# Side-chain changes in a nanobody against alkyl hydroperoxide reductase

The starting design is a 121-residue nanobody (VHH) modelled against alkyl hydroperoxide reductase from Endozoicomonas. All structures and binding effects described here are computed predictions, not measurements.

Target sequence: MRRFISYPVMGLVLAAMLSACSQSEFTDSSGKGVNLNDDQGRWLALNIWADWCDPCREEIPELNAVYQSDAIRVLGYDFDNSQGAELDNKIAKLAIGFPVVTSSPIDNLKTQTPQVLPATFIINPQGQLVETLYGPQTQNTIEQVIRKQQKKVTVGG

Starting nanobody: QVQLVESGGGLVQAGGSLRLSCAASGFTLSEYSTHWYRQAPGKEREWVAAIFASNGGTHYADSVKGRFTISRDNAKNTVYLQMNSLKPEDTAVYYCNVKRLNPEFRVTQYWGQGTQVTVSA

Predicted complex (target, then binder):
Amino acid sequence: MRRFISYPVMGLVLAAMLSACSQSEFTDSSGKGVNLNDDQGRWLALNIWADWCDPCREEIPELNAVYQSDAIRVLGYDFDNSQGAELDNKIAKLAIGFPVVTSSPIDNLKTQTPQVLPATFIINPQGQLVETLYGPQTQNTIEQVIRKQQKKVTVGG
Amino acid sequence: QVQLVESGGGLVQAGGSLRLSCAASGFTLSEYSTHWYRQAPGKEREWVAAIFASNGGTHYADSVKGRFTISRDNAKNTVYLQMNSLKPEDTAVYYCNVKRLNPEFRVTQYWGQGTQVTVSA
């Protein structure tokens, strides 16, 4: 009787493979994973800001209101690509109430670094950039742009 | 013609002091936020200090707080970085950078050429 099947090696290989499949596109400043796409079908406003940028600072309350509505996702990115404690100090000082990603979204969005600040990327639920808004925005202007983009998808694609 | 020129670098022993200058010509420096960056050999450039145009507020990296002081002299169109209690770890090329938005929110920035600071043990 020499037919004992050994399966312990296959089980270990499968467990190792499963642990490698859960990495997000970005990490926010709190260490949480973030993706540009959204399984719940929400649109995303991704705001490029700087702490030395006066109109960026003036717009933050409007972006916080958009974020708090929970109808539209909001992410930030520091134009100066600050990290760690420097980034945390800027977020606190500007009273940013929405998540801030710690790596540049430019390559993922297949676009270029904006030459105007603030700049707001409008991103569909599939994670694709569909419009860039230049200069300070309000909650109303962001919501109107997204409604207009949603009409384009439902009427003619 | 726009220029941004750093000066005041050199060789100094640990515990010593240097004052870097960033002199602007062709534009008014007080309309810009001024930043100091540094880059050591084989390392990425790191931010050091800033003085903001809008409120004159000063900001420092944790590694230099209490040792470095940034200031601006509007009459000389010059920003200074006073560096005290220097350590070998402060050895780098120091760059001046200025940033602002023009009236149409376009980012305008200029870089200097850099000045070498070497701190010997």
């Amino acid at each position: 009787m020499r037919r004992f099947i050994s399966y312990p090696v296959m089980g270990l290989v499968l467990a190792a493979m499963l642990s490698a499949c859960s990495q997000s596109e970005f990490t926010d400043s709190s260490g949480k994973g973030v993706n540009l796409n959204d399984d719940q079908g929400r649109w995303l406003a991704l705001n490029i800001w700087a702490d030395w940028c006066d109109p960026c600072r003036e717009e933050i309350p409007e972006l916080n209101a958009v974020y708090q509505s929970d109808a539209i996702r909001v992410l930030g990115y520091d134009f100066d690509n600050s990290q760690g404690a420097e980034l945390d100090n800027k977020i606190a000082k500007l009273a940013i109430g929405f998540p801030v990603v710690t790596s540049s979204p430019i390559d993922n969005l297949k676009t270029q670094t904006p030459q105007v600040l603030p700049a707001t990327f409008i991103i569909n639920p599939q994670g694709q950039l569909v419009e860039t808004l230049y200069g300070p925005q309000t909650q109303n202007t962001i919501e109107q742009v997204i409604r207009k983009q949603q009409k384009k998808v439902t009427v003619g694609g | 013609q726009v220029q941004l020129v750093e000066s005041g670098g050199g060789l100094v022993q640990a515990g010593g002091s240097l004052r870097l200058s960033c002199a602007a010509s062709g534009f008014t420096l007080s309309e810009y936020s001024t930043h100091w960056y540094r880059q050591a050999p084989g390392k990425e450039r790191e931010w050091v200090a800033a003085i903001f145009a809008s409120n004159g507020g000063t900001h420092y990296a944790d590694s230099v707080k209490g040792r470095f002081t940034i200031s601006r002299d509007n009459a000389k169109n010059t920003v200074y970085l006073q560096m005290n209690s220097l350590k070998p770890e402060d050895t780098a090329v120091y760059y001046c950078n200025v940033k602002r938005l023009n009236p149409e929110f376009r980012v305008t920035q200029y870089w200097g050429q850099g000045t070498q600071v070497t701190v010997s043990a």

Numbering is sequential along each chain, and residues belong to the nanobody unless marked as the target's. In CDR3, K99, L101 and V107 pack against target W52, F105 lies on target P55 and P136, and backbone hydrogen bonds join F105 to target L117 and V107 to target Q115. In CDR2, F52 meets target D51 and W52, and H59 hydrogen-bonds to target K93. Framework W47 rests on target E86.

Each candidate is made from the running best, initially this design, and compared with it.

## 1. L101H+E104Y

In CDR3, L101 packs against target W52, C53 and P55, while E104 grazes target V116. The candidate is a far poorer predicted binder. It has no reliable pose, and polar histidine may suit this nonpolar patch badly.

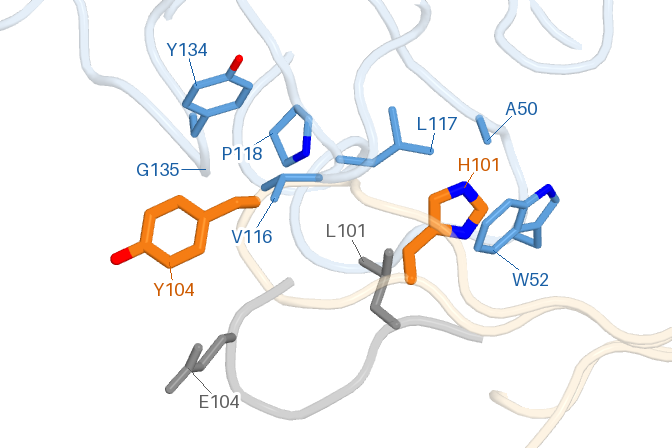
L101H+E104Y laid onto the earlier pose near target W52, V116 and L117, with old side chains gray, new ones orange and target residues blue. Dashes in these pictures mark polar contacts in a single prediction; the text follows the consensus of the predictions, so the two can differ.

## 2. R100N+L101F

L101 changes along with its neighbor R100, which only brushes target W52. Predicted binding is much weaker, and the complex cannot be placed with confidence. Phenylalanine is nonpolar but may be too bulky here, although losing the arginine could also be responsible.

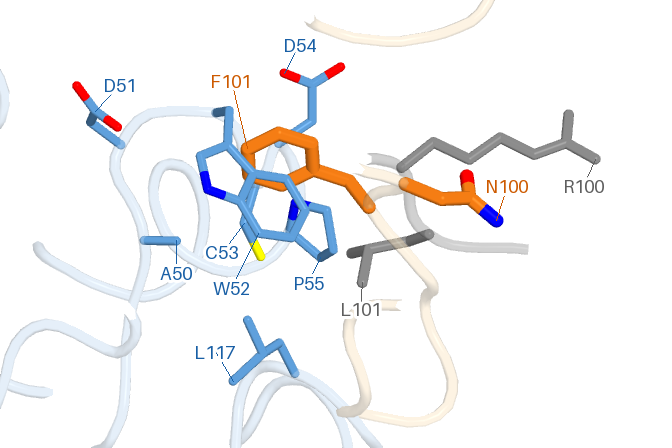
R100N+L101F overlaid on the earlier pose beside target W52, C53 and P55.

## 3. H59R+F105L

H59 packs against and hydrogen-bonds to target K93, and F105 covers target P55 and P136. This candidate is a better predicted binder and becomes the running best. L105 keeps the backbone bond to target L117 but loses the proline packing, while R59 brings a positive charge near target K93. These contacts do not explain the gain.

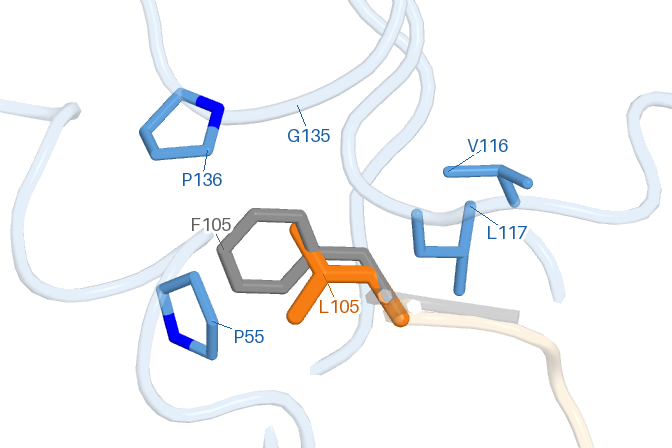
F105L among target P55, L117 and P136.

## 4. S33W+R106T

S33 in CDR1 lightly touches target W52, and R106 in CDR3 hydrogen-bonds to target Q115. The pair is expected to hurt greatly. No dependable pose emerges. Tryptophan may crowd target W52, or the short threonine may fail to reach target Q115.

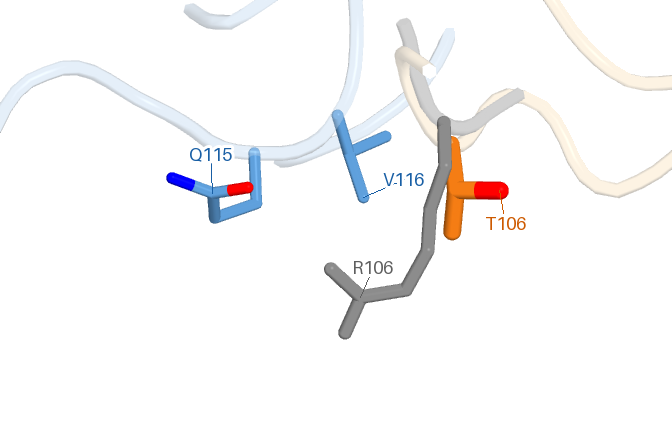
R106T beside target Q115 and V116.

## 5. R100W+R106T

Both CDR3 arginines are replaced, R100 at the edge of target W52 and R106 at target Q115. The candidate is far inferior by the score, with no settled pose. R106T is shared with candidate 4, which casts suspicion on it without isolating its effect.

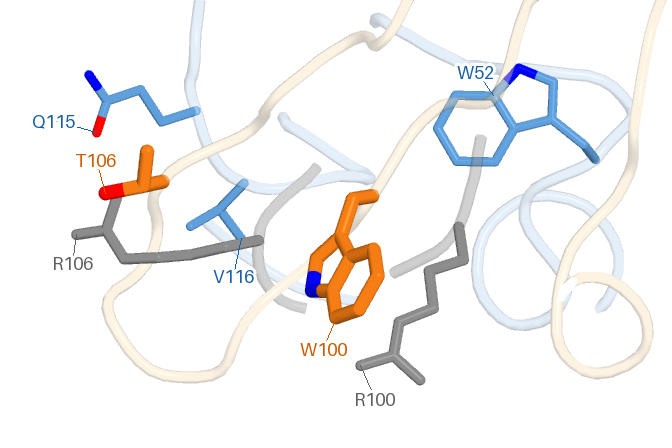
R100W+R106T laid onto the earlier pose near target W52 and Q115.

## 6. L101P+E104T

In the running best, L101 contacts target W52, C53, P55 and L117, and E104 skims target V116. The result is expected to be a much weaker binder. Its placement is uncertain, perhaps because proline restricts the backbone and distorts CDR3.

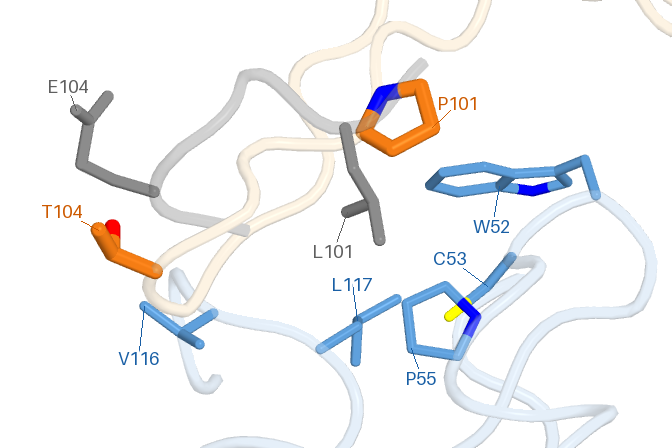
L101P+E104T overlaid on the earlier pose by target W52, P55 and V116.

## 7. K99S+V107A

K99 lies against target W52 and D80. V107 packs on target W52, F79 and L117, with a backbone bond to target Q115. Predicted binding becomes far weaker, and no pose is trustworthy. Shortening both side chains probably strips away nonpolar cover from target W52.

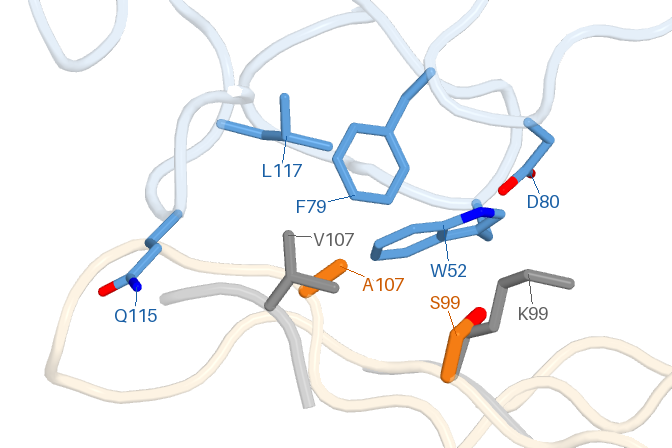
K99S+V107A laid onto the earlier pose around target W52, F79 and D80.

## 8. R100Y+L105A

R100 has only marginal contact with target W52, and L105 makes the backbone bond to target L117. These changes yield a much poorer predicted binder, without a credible pose. Alanine could still make that bond, so the loss of bulk or of the arginine is a likelier cause.

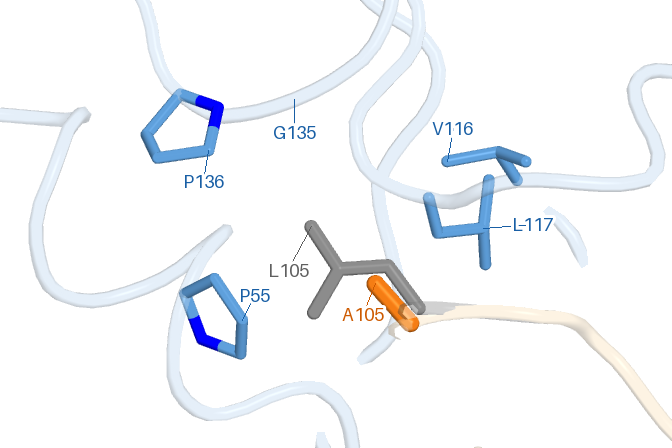
L105A near target P55, L117 and P136.

## 9. L101V+L105Y

L101 spans target W52, C53, P55 and L117, whereas L105 is held through its backbone bond to target L117. Predicted binding is stronger, and both changes enter the running best.

V101 touches just target W52 and C53, while Y105 keeps the backbone bond and packs on target P55, G135 and P136. R59 now sits near the like charge of target K90. The smaller valine may leave room for the ring to cover the prolines, although neither change is tested alone.

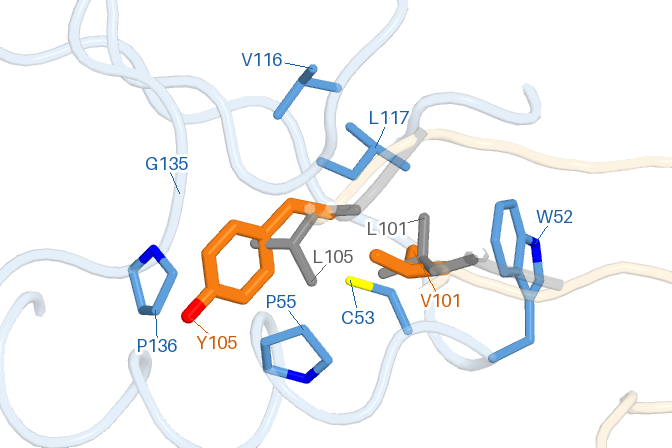
L101V+L105Y against target W52, C53, P55, G135 and P136.

## 10. R59H+K99V

R59 at this stage forms a salt bridge with target D51 while lying near target K90, and K99 packs on target W52. By the score, the candidate is far inferior. It adopts no convincing pose. The salt bridge is given up, and valine may be too short to replace lysine's long aliphatic stem.

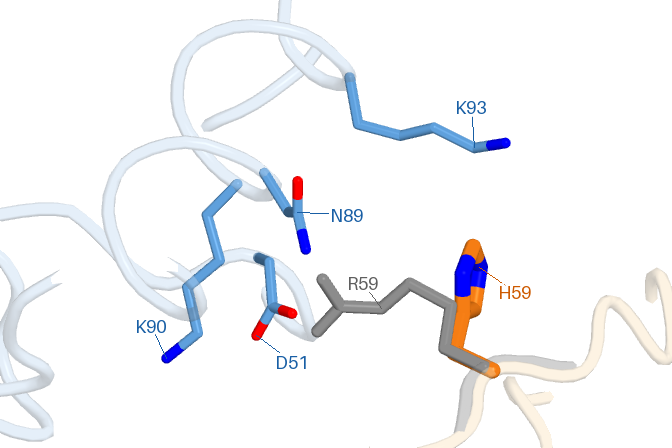
R59H overlaid on the earlier pose near target D51, K90 and K93.

## 11. S33Y+R59M

S33 grazes target W52, and R59 pairs with target D51. Together the changes are expected to hurt badly. Y33 packs on target W52 and hydrogen-bonds to target R57, but M59 merely brushes target K93, and R106 loses its bond to target Q115. The added ring may shift the nanobody, or methionine may be a poor fit for its charged surroundings.

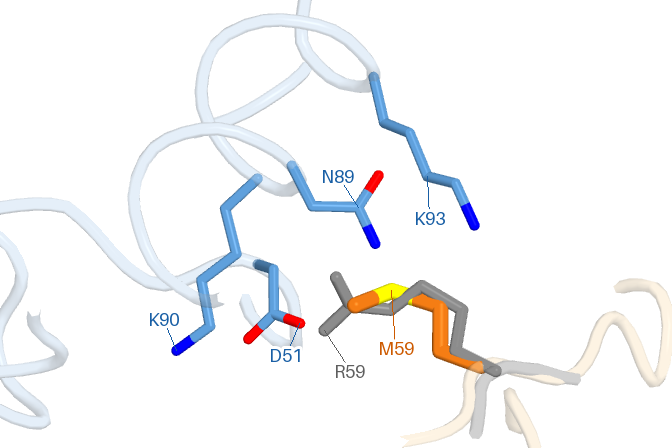
R59M among target D51, K90 and K93.

## 12. R59H+P103S

R59 lies between attraction to target D51 and repulsion from target K90, while P103 in CDR3 has no lasting target contact. The candidate is expected to be a stronger binder, and it takes over as the running best.

H59 regains its hydrogen bond to target K93, and V107 adds packing on target V116. S103 makes no stable contact either. Relief of charge repulsion or a more relaxed loop could explain the gain. The result also points to K99V as the likelier liability in candidate 10.

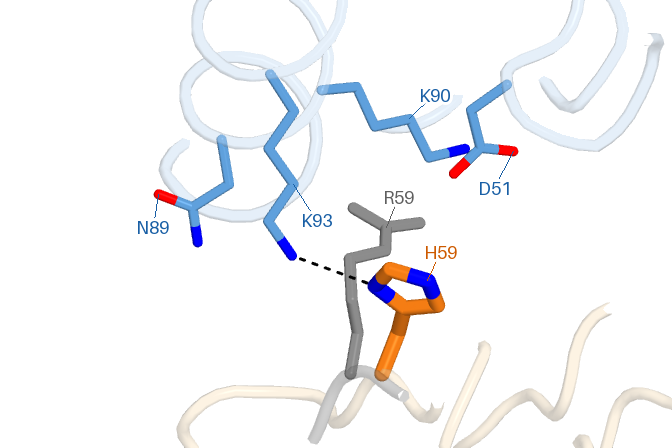
R59H beside target D51, K90 and K93.

## 13. V101A+Y105H

V101 packs against target W52 and C53, and Y105 covers target P55, G135 and P136. Predicted binding is much weaker, with the pose left unresolved. Both replacements are smaller and offer less nonpolar surface, which probably undermines these adjoining contacts.

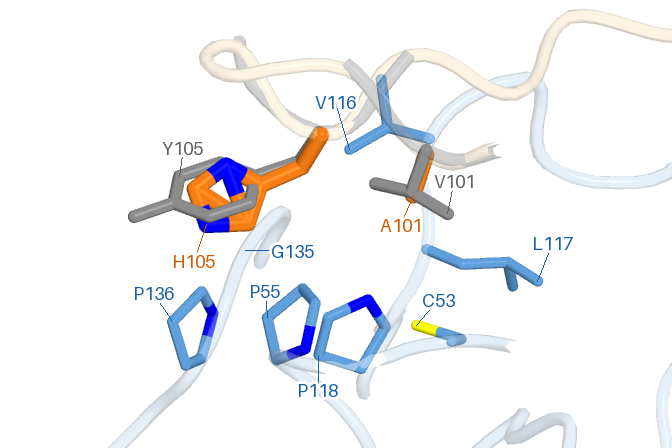
V101A+Y105H near target C53, P55 and P136.

## 14. F52L+R100I

F52 rests on target D51 and W52, and R100 just reaches target W52. This is a far poorer predicted binder. L52 retains only target W52, which I100 scarcely touches. H59 gains packing on target K93, but V107 loses target V116. Leucine may cover less than the flat ring, or R100 may support the loop.

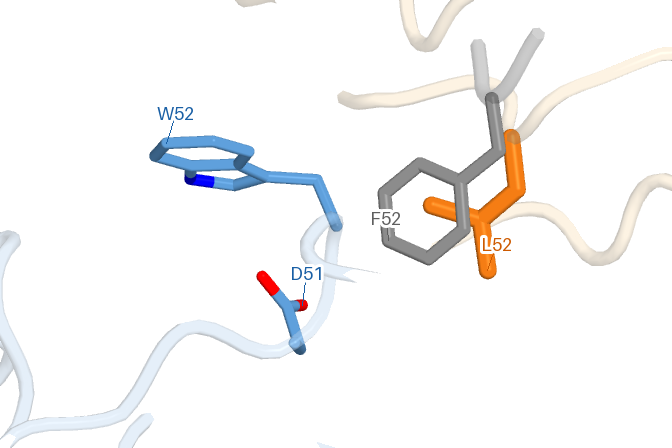
F52L next to target D51 and W52.

## 15. R100L+V101A

R100 skirts target W52, while V101 packs against it and target C53. A much weaker binder is expected, and no reliable pose is found. Alanine may underfill the site, as suspected in candidate 13, but the missing arginine is an equally possible cause.

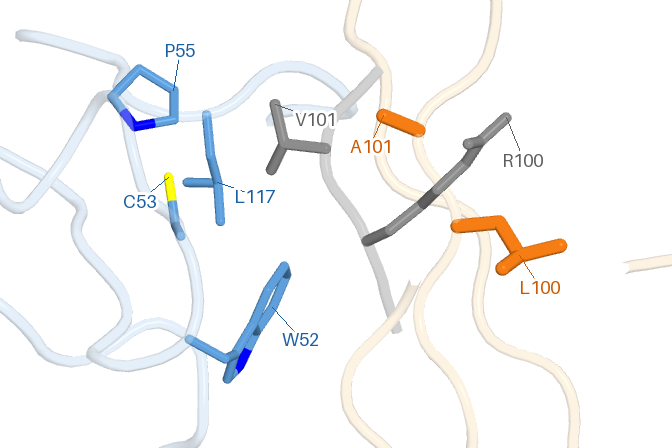
R100L+V101A laid onto the earlier pose by target W52, C53 and P55.

## 16. Y105G+V107I

Y105 covers target P55, G135 and P136, and V107 nestles among target W52, F79, Q115, V116 and L117. The candidate proves far inferior by the score. Both backbone bonds survive, but G105 offers no packing and I107 loses target W52 and V116. The backbone bonds alone appear insufficient.

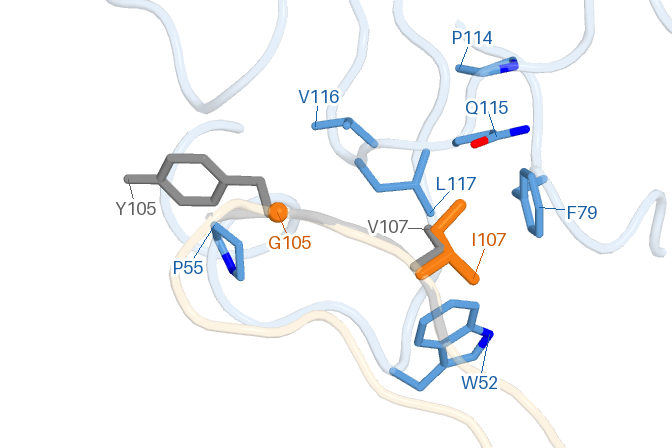
Y105G+V107I near target W52, P55, F79 and L117.

## 17. F52A+S54V

In CDR2, F52 packs on target D51 and W52, and S54 lightly touches target D54 and R57. Predicted binding is weaker. Neither new residue keeps a steady contact. S33 now packs on target W52, but H35 in CDR1 loses that contact and V107 loses target V116. Removing the ring probably loosens the packing around the tryptophan.

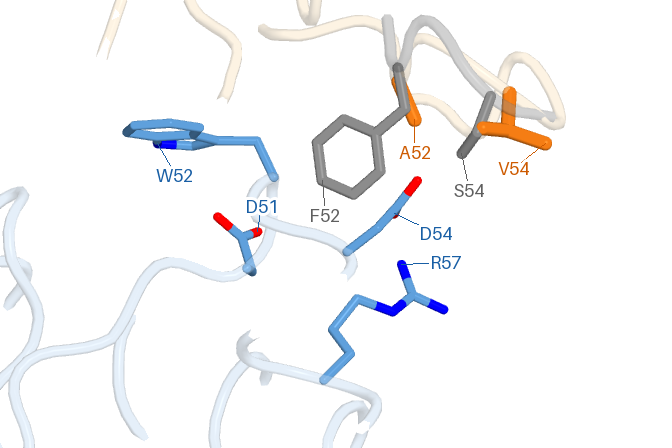
F52A+S54V facing target D51, W52, D54 and R57.

## Final design and the target's preferences

The best design overall is candidate 12, which differs from the start by L101V+P103S+F105Y. It is a far better predicted binder than the start, and its interface is modelled with confidence.

Final nanobody: QVQLVESGGGLVQAGGSLRLSCAASGFTLSEYSTHWYRQAPGKEREWVAAIFASNGGTHYADSVKGRFTISRDNAKNTVYLQMNSLKPEDTAVYYCNVKRVNSEYRVTQYWGQGTQVTVSA

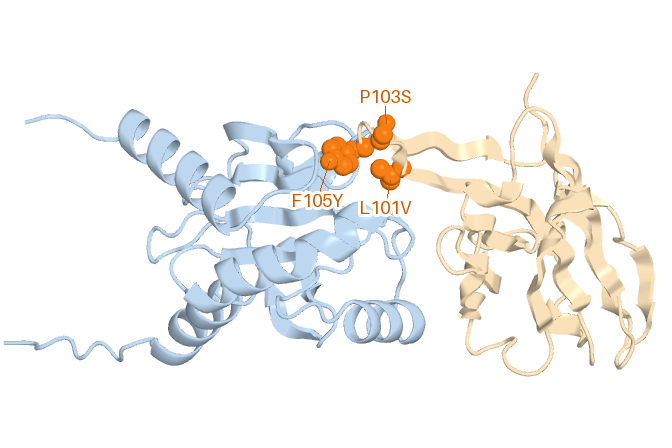
The final complex, with the target pale blue, the nanobody pale orange and side chains differing from the start as orange spheres.

Because the changes come in pairs, preferences at single positions are inferences. The predictions favor enclosing target W52 with H35, an aromatic F52, the long stem of K99 and compact nonpolar side chains at 101 and 107. Valine serves at both, and leucine is also accommodated at 101. Position 105 needs a sizable, largely nonpolar side chain, with tyrosine covering target P55, G135 and P136 in the best design.

Backbone bonds from 105 and 107 to target L117 and Q115 anchor CDR3, supported by R106 at target Q115. Framework W47 stays on target E86. At 59, histidine offers a hydrogen bond to target K93, although arginine also appears in improved candidates.

The predictions disfavor tiny side chains at 52, 101, 105 and 107, rings at 33 and 101, and shortening K99 or R106. Every candidate replacing R100 or E104 also fares much worse, so even residues with little target contact deserve caution.